Mutating an antibody Fv against an archaeal MoaD/ThiS family protein

The starting design is an antibody Fv modelled against an archaeal MoaD/ThiS family protein, with both variable domains meeting around the target's C-terminal tail.

Target sequence: MLVKVRAFAQFREILGKEMDMNIPEGSTVLSLLRSIGASSPAFREQAFAGSGGPNDYILLMINRKRIDPLNDLSILLNEGDELAIFPPVAGG

Starting design: VH: EVQLVESGGGVVQPGGSLRLSCAASGFTSRGLGSSWIRQAPGKGLEWVSGISSYGGNTYYRDSVKGRFTISRDNSRKTLYLQMNSLRAEDTAVYYCARRAVSYSTGRTEFYWGQGTTVTVSS VL: DIVMTQTPLSLPVTPGEPASISCRSNQDDEYGVNAFYTEWYLQKPGQSPRLLIYKLSKRASGVPDRFSGSGAGTDFTLRISRVEAEDVGVYYCMQSSFDSSTFGQGTKVDIK

Computed backbone of the complex, before any changes:
Amino acid sequence: MLVKVRAFAQFREILGKEMDMNIPEGSTVLSLLRSIGASSPAFREQAFAGSGGPNDYILLMINRKRIDPLNDLSILLNEGDELAIFPPVAGG
Amino acid sequence: EVQLVESGGGVVQPGGSLRLSCAASGFTSRGLGSSWIRQAPGKGLEWVSGISSYGGNTYYRDSVKGRFTISRDNSRKTLYLQMNSLRAEDTAVYYCARRAVSYSTGRTEFYWGQGTTVTVSS
Amino acid sequence: DIVMTQTPLSLPVTPGEPASISCRSNQDDEYGVNAFYTEWYLQKPGQSPRLLIYKLSKRASGVPDRFSGSGAGTDFTLRISRVEAEDVGVYYCMQSSFDSSTFGQGTKVDIK
């Protein structure tokens, strides 16, 4: 299935402004983020805690609706979904 | 135990310079970024400058751009604020603050120092 | 730059009663990112500030559950459900963008 990943601020330098990703049916937000982190060590370093999930200071949105980076990662992705990823704001 | 300790404050004449330092100790967490925040006598808090841990991006309030420079030395775990062309309105207590991510929980941790005093007077 | 306007600037309180502090930004942003990065701080007399609320509504470690944050768009509120004597001090909202951070003017909370 196809999903769109949009990056903002300094994550654009690392990932590009947006990309279409073809991912398996039944993929979750977490599995998508791990796939991005596997192909981008710089993103993984900035976005993930040592436990392999994103830290709570990363802002994530599915279809412009905020999700909790600690509690909502099991949400299943659907065809045409948009994941927006924002880094920490000024001063971290 | 995690500590942030500011130093380098003092009394200077207008047009003078000071370099503030903020030494970090006891951290095992990954830093997100650091900031300098000031408070003039009897006044509120004012954000001055920030630096991200990733990419090394620096940020300044408009009134200090071109006069102040934030930097850090990761090997010494020290944050700096170089303050040039100091003015009377820069008189304040300067705090350093740091955000970090707990490796075990992924939650953001927030730390503040005790502050260092800068007085600009003739 | 964001401008944060707090009301009231002075808030006399009676212990045991609720209290609220409002903060308004001069800007709304397209994705609500600045609004989400709204924080609340307390500075007790003679102390460094401490974080109470971050990411709009999350309590910082060690902050009692009588403190709560909320808001949307340009309007944000800190609520204390039952004020205690130890809650006196100056409260600040702060909002961050990708370019800068801005504090409100502060609200001095005192026992009536």

All structures and binding effects described here are computed, and none has been measured. Binder residues carry the prefix VH or VL, unprefixed residues belong to the target, and numbering is sequential along each chain.

VL Y31, VL V33, VL Y37 and VL F98 cover a hydrophobic surface that includes F8, L59, F86 and V89. CDR-H3 and CDR-L2 hydrogen-bond to the loop at D56 and Y57, while VL S97 and VH R99 hold the tail at A90 and G92. This design is the first running best, and each mutant is made from the running best and compared with it.

Problem: What does VH S102L, in CDR-H3, do?

Solution: Predicted binding is essentially unchanged, so the running best stays. Serine only grazes A49, and leucine finds no lasting contact for its extra hydrophobic surface.

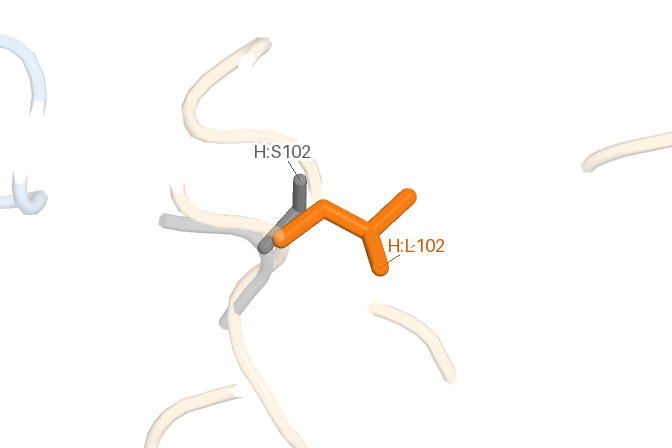
VH S102L is shown with the old side chain gray and the new one orange; target residues, blue in close-ups, are too distant to appear here. Only one of the repeated predictions is pictured each time, with dashes for its possible hydrogen bonds; some don't hold up in repeat predictions, and the text doesn't count them.

Problem: How does VH R99S, in CDR-H3, fare?

Solution: The predicted effect is neutral, and arginine stays. Arginine lies against and hydrogen-bonds to Y57 and G92, whereas serine merely brushes the tail. A new hydrogen bond from VL S101 to the A90 backbone may compensate.

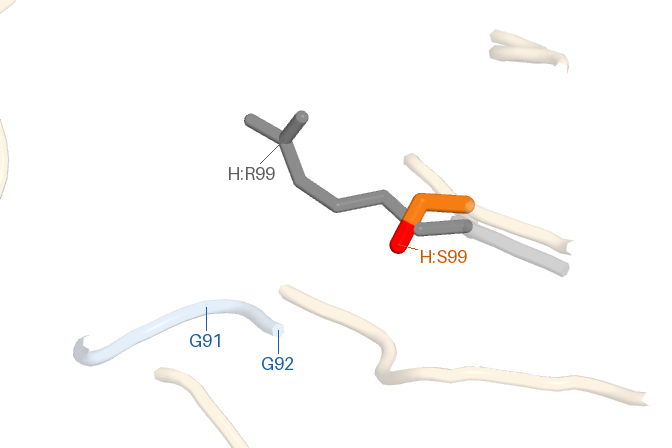
VH R99S is shown near G91 and G92, with the old binder laid onto the new pose.

Problem: What follows from VH S102Y?

Solution: There is no appreciable predicted change, and the mutation is set aside. Tyrosine skims A49 just as serine does, although VH V101 now rests against that residue. The position appears peripheral.

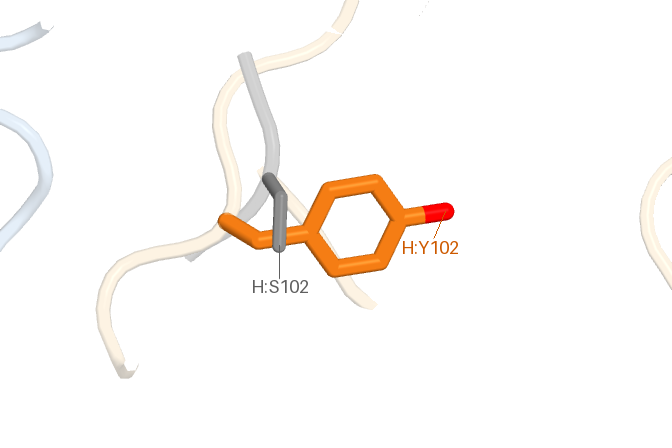
VH S102Y is shown with no target residue close enough to draw.

Problem: What about VH I51M + VH F110Y, in CDR-H2 and CDR-H3?

Solution: Predicted binding stays level, and neither is kept. Methionine, like isoleucine, hardly reaches G91. Phenylalanine has no stable target contact, and tyrosine adds only a glancing one with Y57.

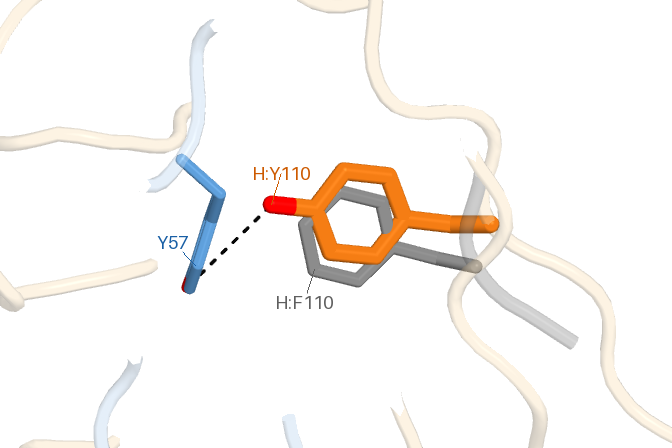
VH F110Y is shown with Y57.

Problem: What happens with VH G55K + VL F36D, in CDR-H2 and CDR-L1?

Solution: The pair is predicted to improve binding and becomes the running best. Aspartate keeps phenylalanine's contacts with L59 and R66 and adds a salt bridge to R66. Lysine only grazes E13, where glycine has no steady contact. Charge pairing is a plausible cause, but the mutations are not separated, and hydrogen bonds also appear from VH S53 to Q46 and from VH Y103 to G50.

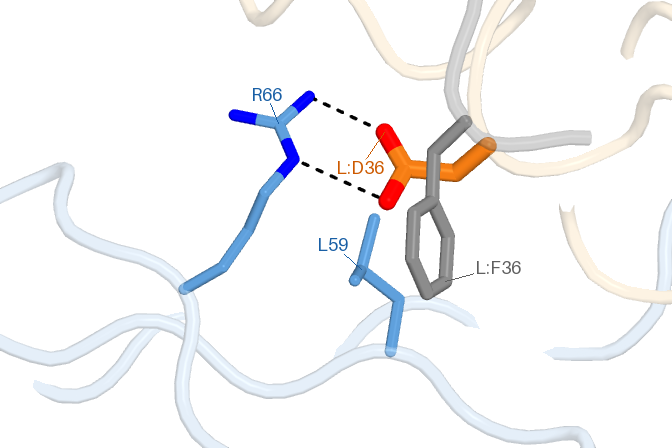
VL F36D is shown with L59 and R66.

Problem: How does VH L32N + VL S100Y, in CDR-H1 and CDR-L3, compare?

Solution: It is a predicted loss and is dropped. Leucine nestles against Y57 and P88, while the polar asparagine retains only P88. Tyrosine, like serine, scarcely meets A90, so lost hydrophobic contact with Y57 seems the likelier cause.

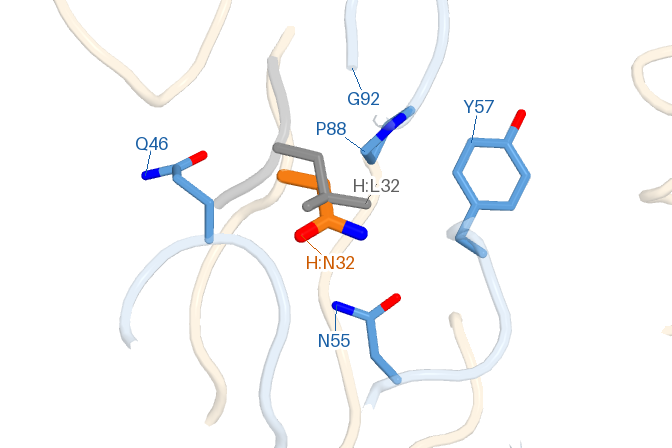
VH L32N is shown with Q46, N55, Y57, P88 and G92.

Problem: What does VL S96G, in CDR-L3, do?

Solution: It brings a large predicted gain and joins the running best. Serine presses against V89 and glycine hardly touches it, so direct contact does not explain the gain. Removing the side chain may let the interface settle differently. Hydrogen bonds form from VH Y103 to S51, VL K55 to Y57 and VL F98 to Q10, although VL Y37 loses its bond to Y57.

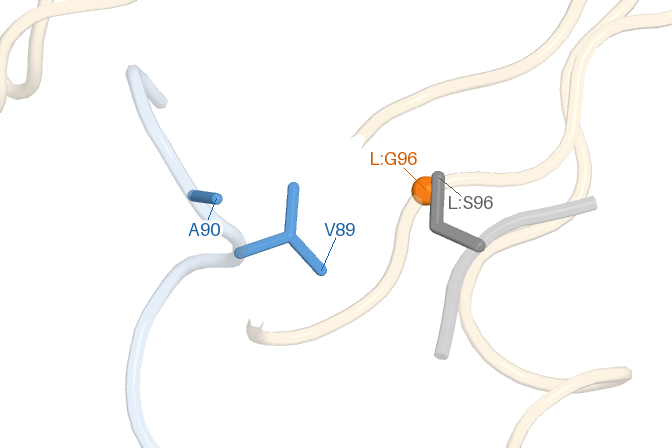
VL S96G is shown with V89 and A90.

Problem: What is the effect of VL F98K, in the same loop?

Solution: It is predicted to impair binding, so phenylalanine stays. The ring sits among A9, F86, P87 and V89, and the residue's backbone bonds to Q10. Lysine gives this up for faint contact with V89 and A90. A flexible, charged side chain probably suits this nonpolar patch poorly.

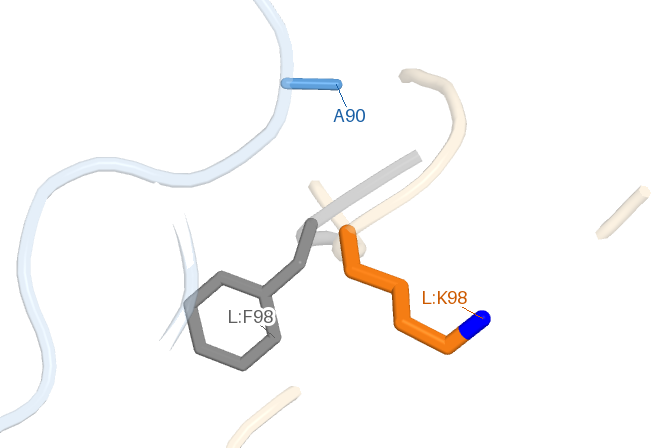
VL F98K is shown near A90, with the old binder laid onto the new pose.

Problem: How does VH V101Q + VH Y103H, both in CDR-H3, fare?

Solution: The predicted effect is strongly negative, and neither is kept. Glutamine retains valine's contact with N55 and adds A49. Histidine, however, loses tyrosine's backbone hydrogen bonds with G50 and S51 and its close fit against G50. Loosening this loop may outweigh the added contact.

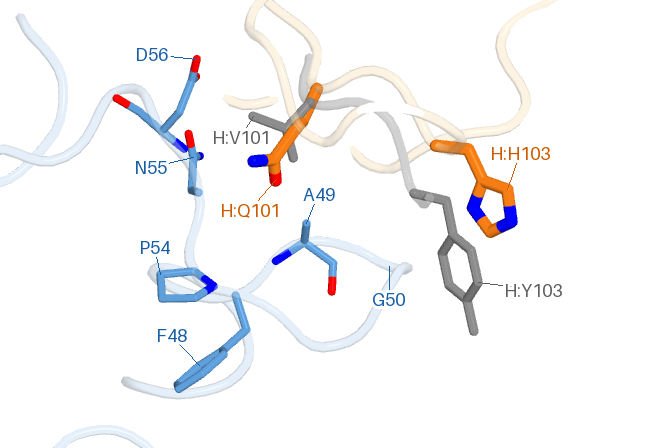
VH V101Q + VH Y103H is shown with F48, A49, G50, P54, N55 and D56.

Problem: What follows from VH G50H + VL G96L, in CDR-H2 and CDR-L3?

Solution: The pair is predicted to weaken binding greatly and is discarded. Both glycines lie at the edge of contact with the tail. Histidine now lies along A90 to G92 and bonds to the A90 backbone, while leucine meets V89. Yet VH S34 loses its backbone bond with G91, and bonds to Q10 and S51 also go, suggesting that the bulk displaces the tail.

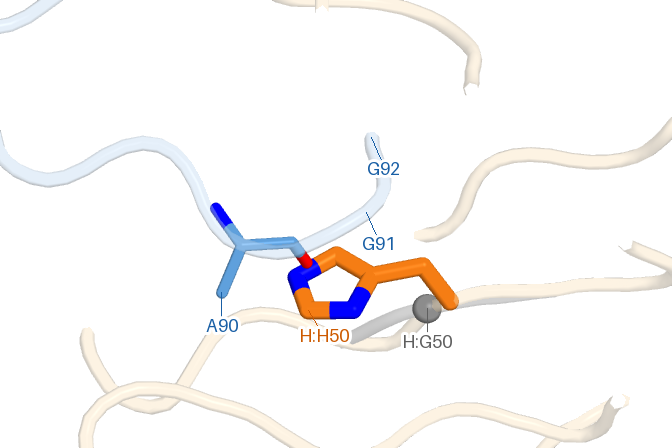
VH G50H is shown with A90, G91 and G92.

Problem: What about VL Y31F + VL E39N, both in CDR-L1?

Solution: A large predicted loss leaves the running best unchanged. Tyrosine rests on F8 and F86, but phenylalanine only skims F86. The shorter asparagine loses glutamate's hydrogen bond to Y57. Either mutation could be responsible, however conservative the first looks.

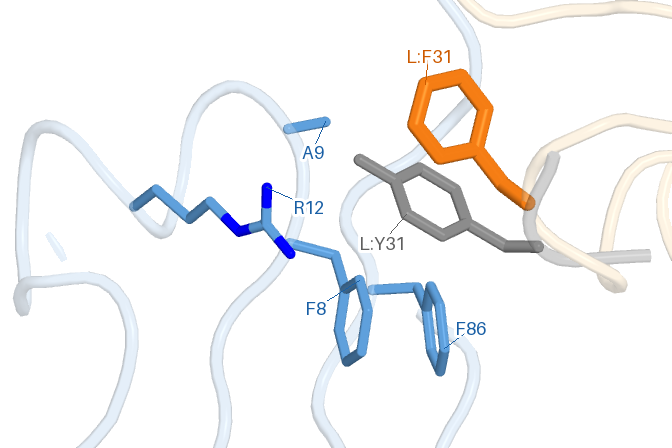
VL Y31F is shown with F8, A9, R12 and F86.

Problem: What happens with VH Y103D + VL G96S?

Solution: It is predicted to impair binding severely and is dropped. Aspartate still contacts G50 but lacks tyrosine's backbone pairing with G50 and S51. Serine again presses against V89, reversing the earlier favorable mutation, which could account for much of the loss.

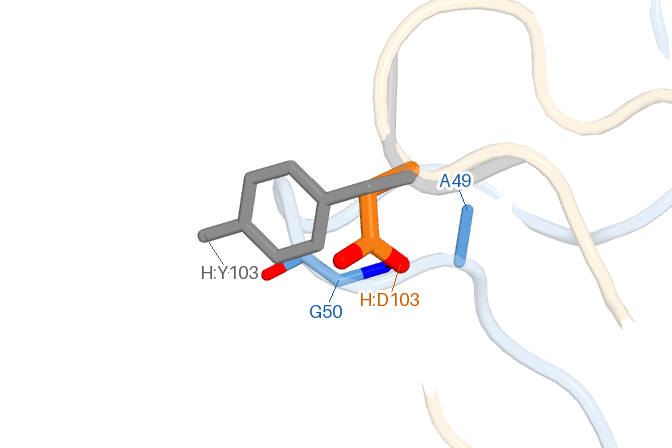
VH Y103D is shown with A49 and G50.

Problem: How does VH Y103W + VL F98Y compare?

Solution: The predicted effect is strongly negative, so neither is carried forward. Tryptophan lies against A49 and G50 but loses the backbone bond with S51. The new tyrosine bonds to the P87 backbone but gives up phenylalanine's contacts with F86 and Q10. Aromatic character alone is apparently insufficient at one or both positions.

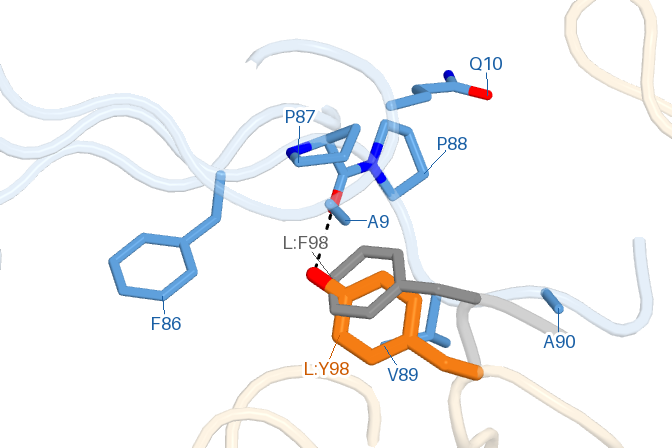
VL F98Y is shown with A9, Q10 and F86 through A90.

Problem: What does VH S102I + VL K55T, in CDR-H3 and CDR-L2, do?

Solution: It gives a large predicted loss and is set aside. Lysine hydrogen-bonds to the backbone of D56, Y57 and I58. Threonine stays against Y57 but bonds to R66 instead. Isoleucine loses only serine's faint contact with A49, and other mutations there are neutral, so losing lysine's long reach is the likelier cause.

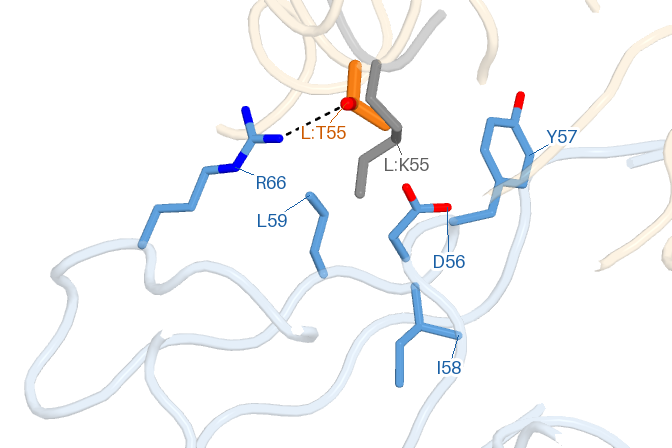
VL K55T is shown with D56, Y57, I58, L59 and R66.

Problem: What is the effect of VH V101G + VH Y103D?

Solution: The pair is predicted to weaken binding, and the running best stands. Glycine gives up most of valine's contact with N55, while aspartate keeps the backbone bond with S51 but releases G50. Both may loosen the hold of CDR-H3 on this loop.

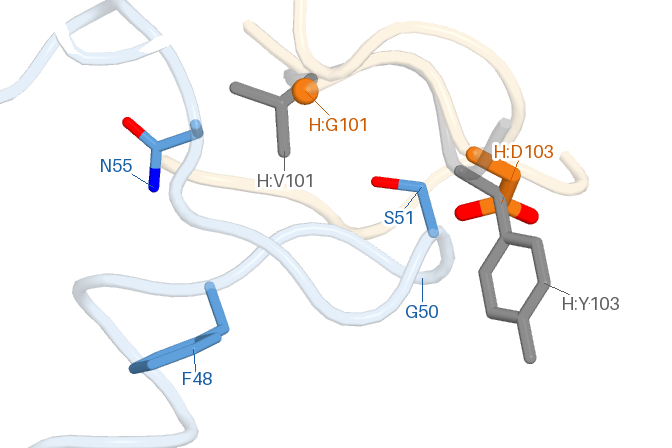
VH V101G + VH Y103D is shown with F48, G50, S51 and N55.

Problem: How does VH S104E + VL F98L, in CDR-H3 and CDR-L3, fare?

Solution: The result is a large predicted loss, and neither is kept. Glutamate loses serine's slight contact with S51. Leucine retains A9 but not the contacts with F86, P87, V89 or Q10. Though hydrophobic, it probably cannot fill the ring's place.

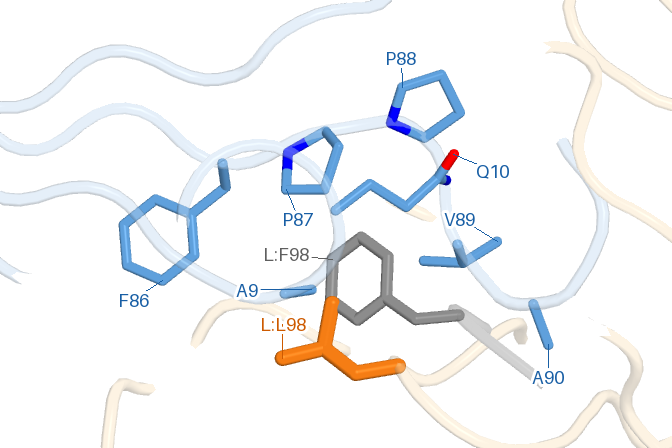
VL F98L is shown with A9, Q10 and F86 through A90.

Problem: What follows from VH R30H + VL S101Q, in CDR-H1 and CDR-L3?

Solution: The pair is predicted to strengthen binding and becomes the running best. Histidine trades arginine's bond to the F48 backbone for one to the E45 backbone, and leans against E45. Where serine hardly reaches A90, the longer glutamine meets V89 and bonds to the backbone of A90 and G92. Either mutation may supply the gain, which comes despite VL F98 losing contact with V89.

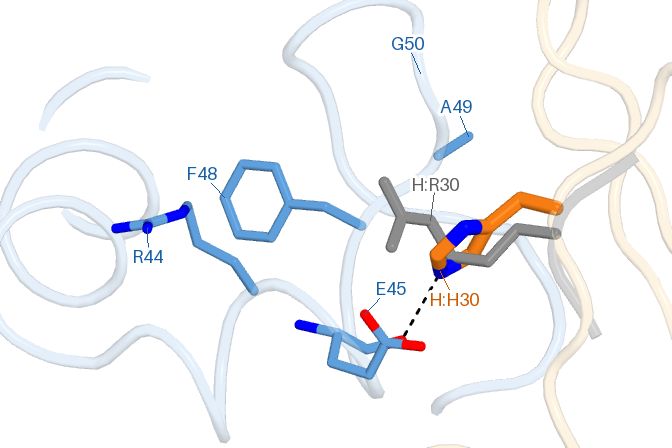
VH R30H is shown with R44, E45, F48, A49 and G50.

The overall best carries VH R30H + VH G55K + VL F36D + VL S96G + VL S101Q. It shows a large predicted gain over the start, and its interface is modelled with confidence.

Final design: VH: EVQLVESGGGVVQPGGSLRLSCAASGFTSHGLGSSWIRQAPGKGLEWVSGISSYKGNTYYRDSVKGRFTISRDNSRKTLYLQMNSLRAEDTAVYYCARRAVSYSTGRTEFYWGQGTTVTVSS VL: DIVMTQTPLSLPVTPGEPASISCRSNQDDEYGVNADYTEWYLQKPGQSPRLLIYKLSKRASGVPDRFSGSGAGTDFTLRISRVEAEDVGVYYCMQGSFDSQTFGQGTKVDIK

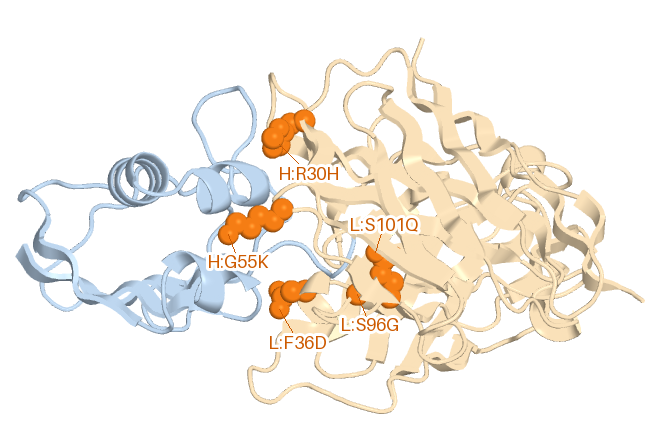
The final complex is shown with the target pale blue, the binder pale orange and the side chains that differ from the start as orange spheres.

Against this target, the predictions favor aromatic cover for the hydrophobic surface: phenylalanine at VL 98 against A9, F86 and P87, and possibly tyrosine at VL 31 against F8 and F86. They also favor room beside the tail, with glycine at VL 96 the only gain traced to a single mutation. The tail's small residues offer mainly backbone, which VH S34, VL S97 and glutamine at VL 101 engage through hydrogen bonds.

Elsewhere, the evidence comes from paired mutations and is less certain. The predictions favor aspartate at VL 36 opposite R66, lysine at VL 55 reaching the backbone from D56 to I58, leucine at VH 32 against Y57, and tyrosine at VH 103 along G50 and S51. VH 102 appears to offer little. They argue against adding bulk at VH 50 and VL 96 together, against replacing VL F98, and against assuming that a similar side chain or an extra contact will preserve the fit.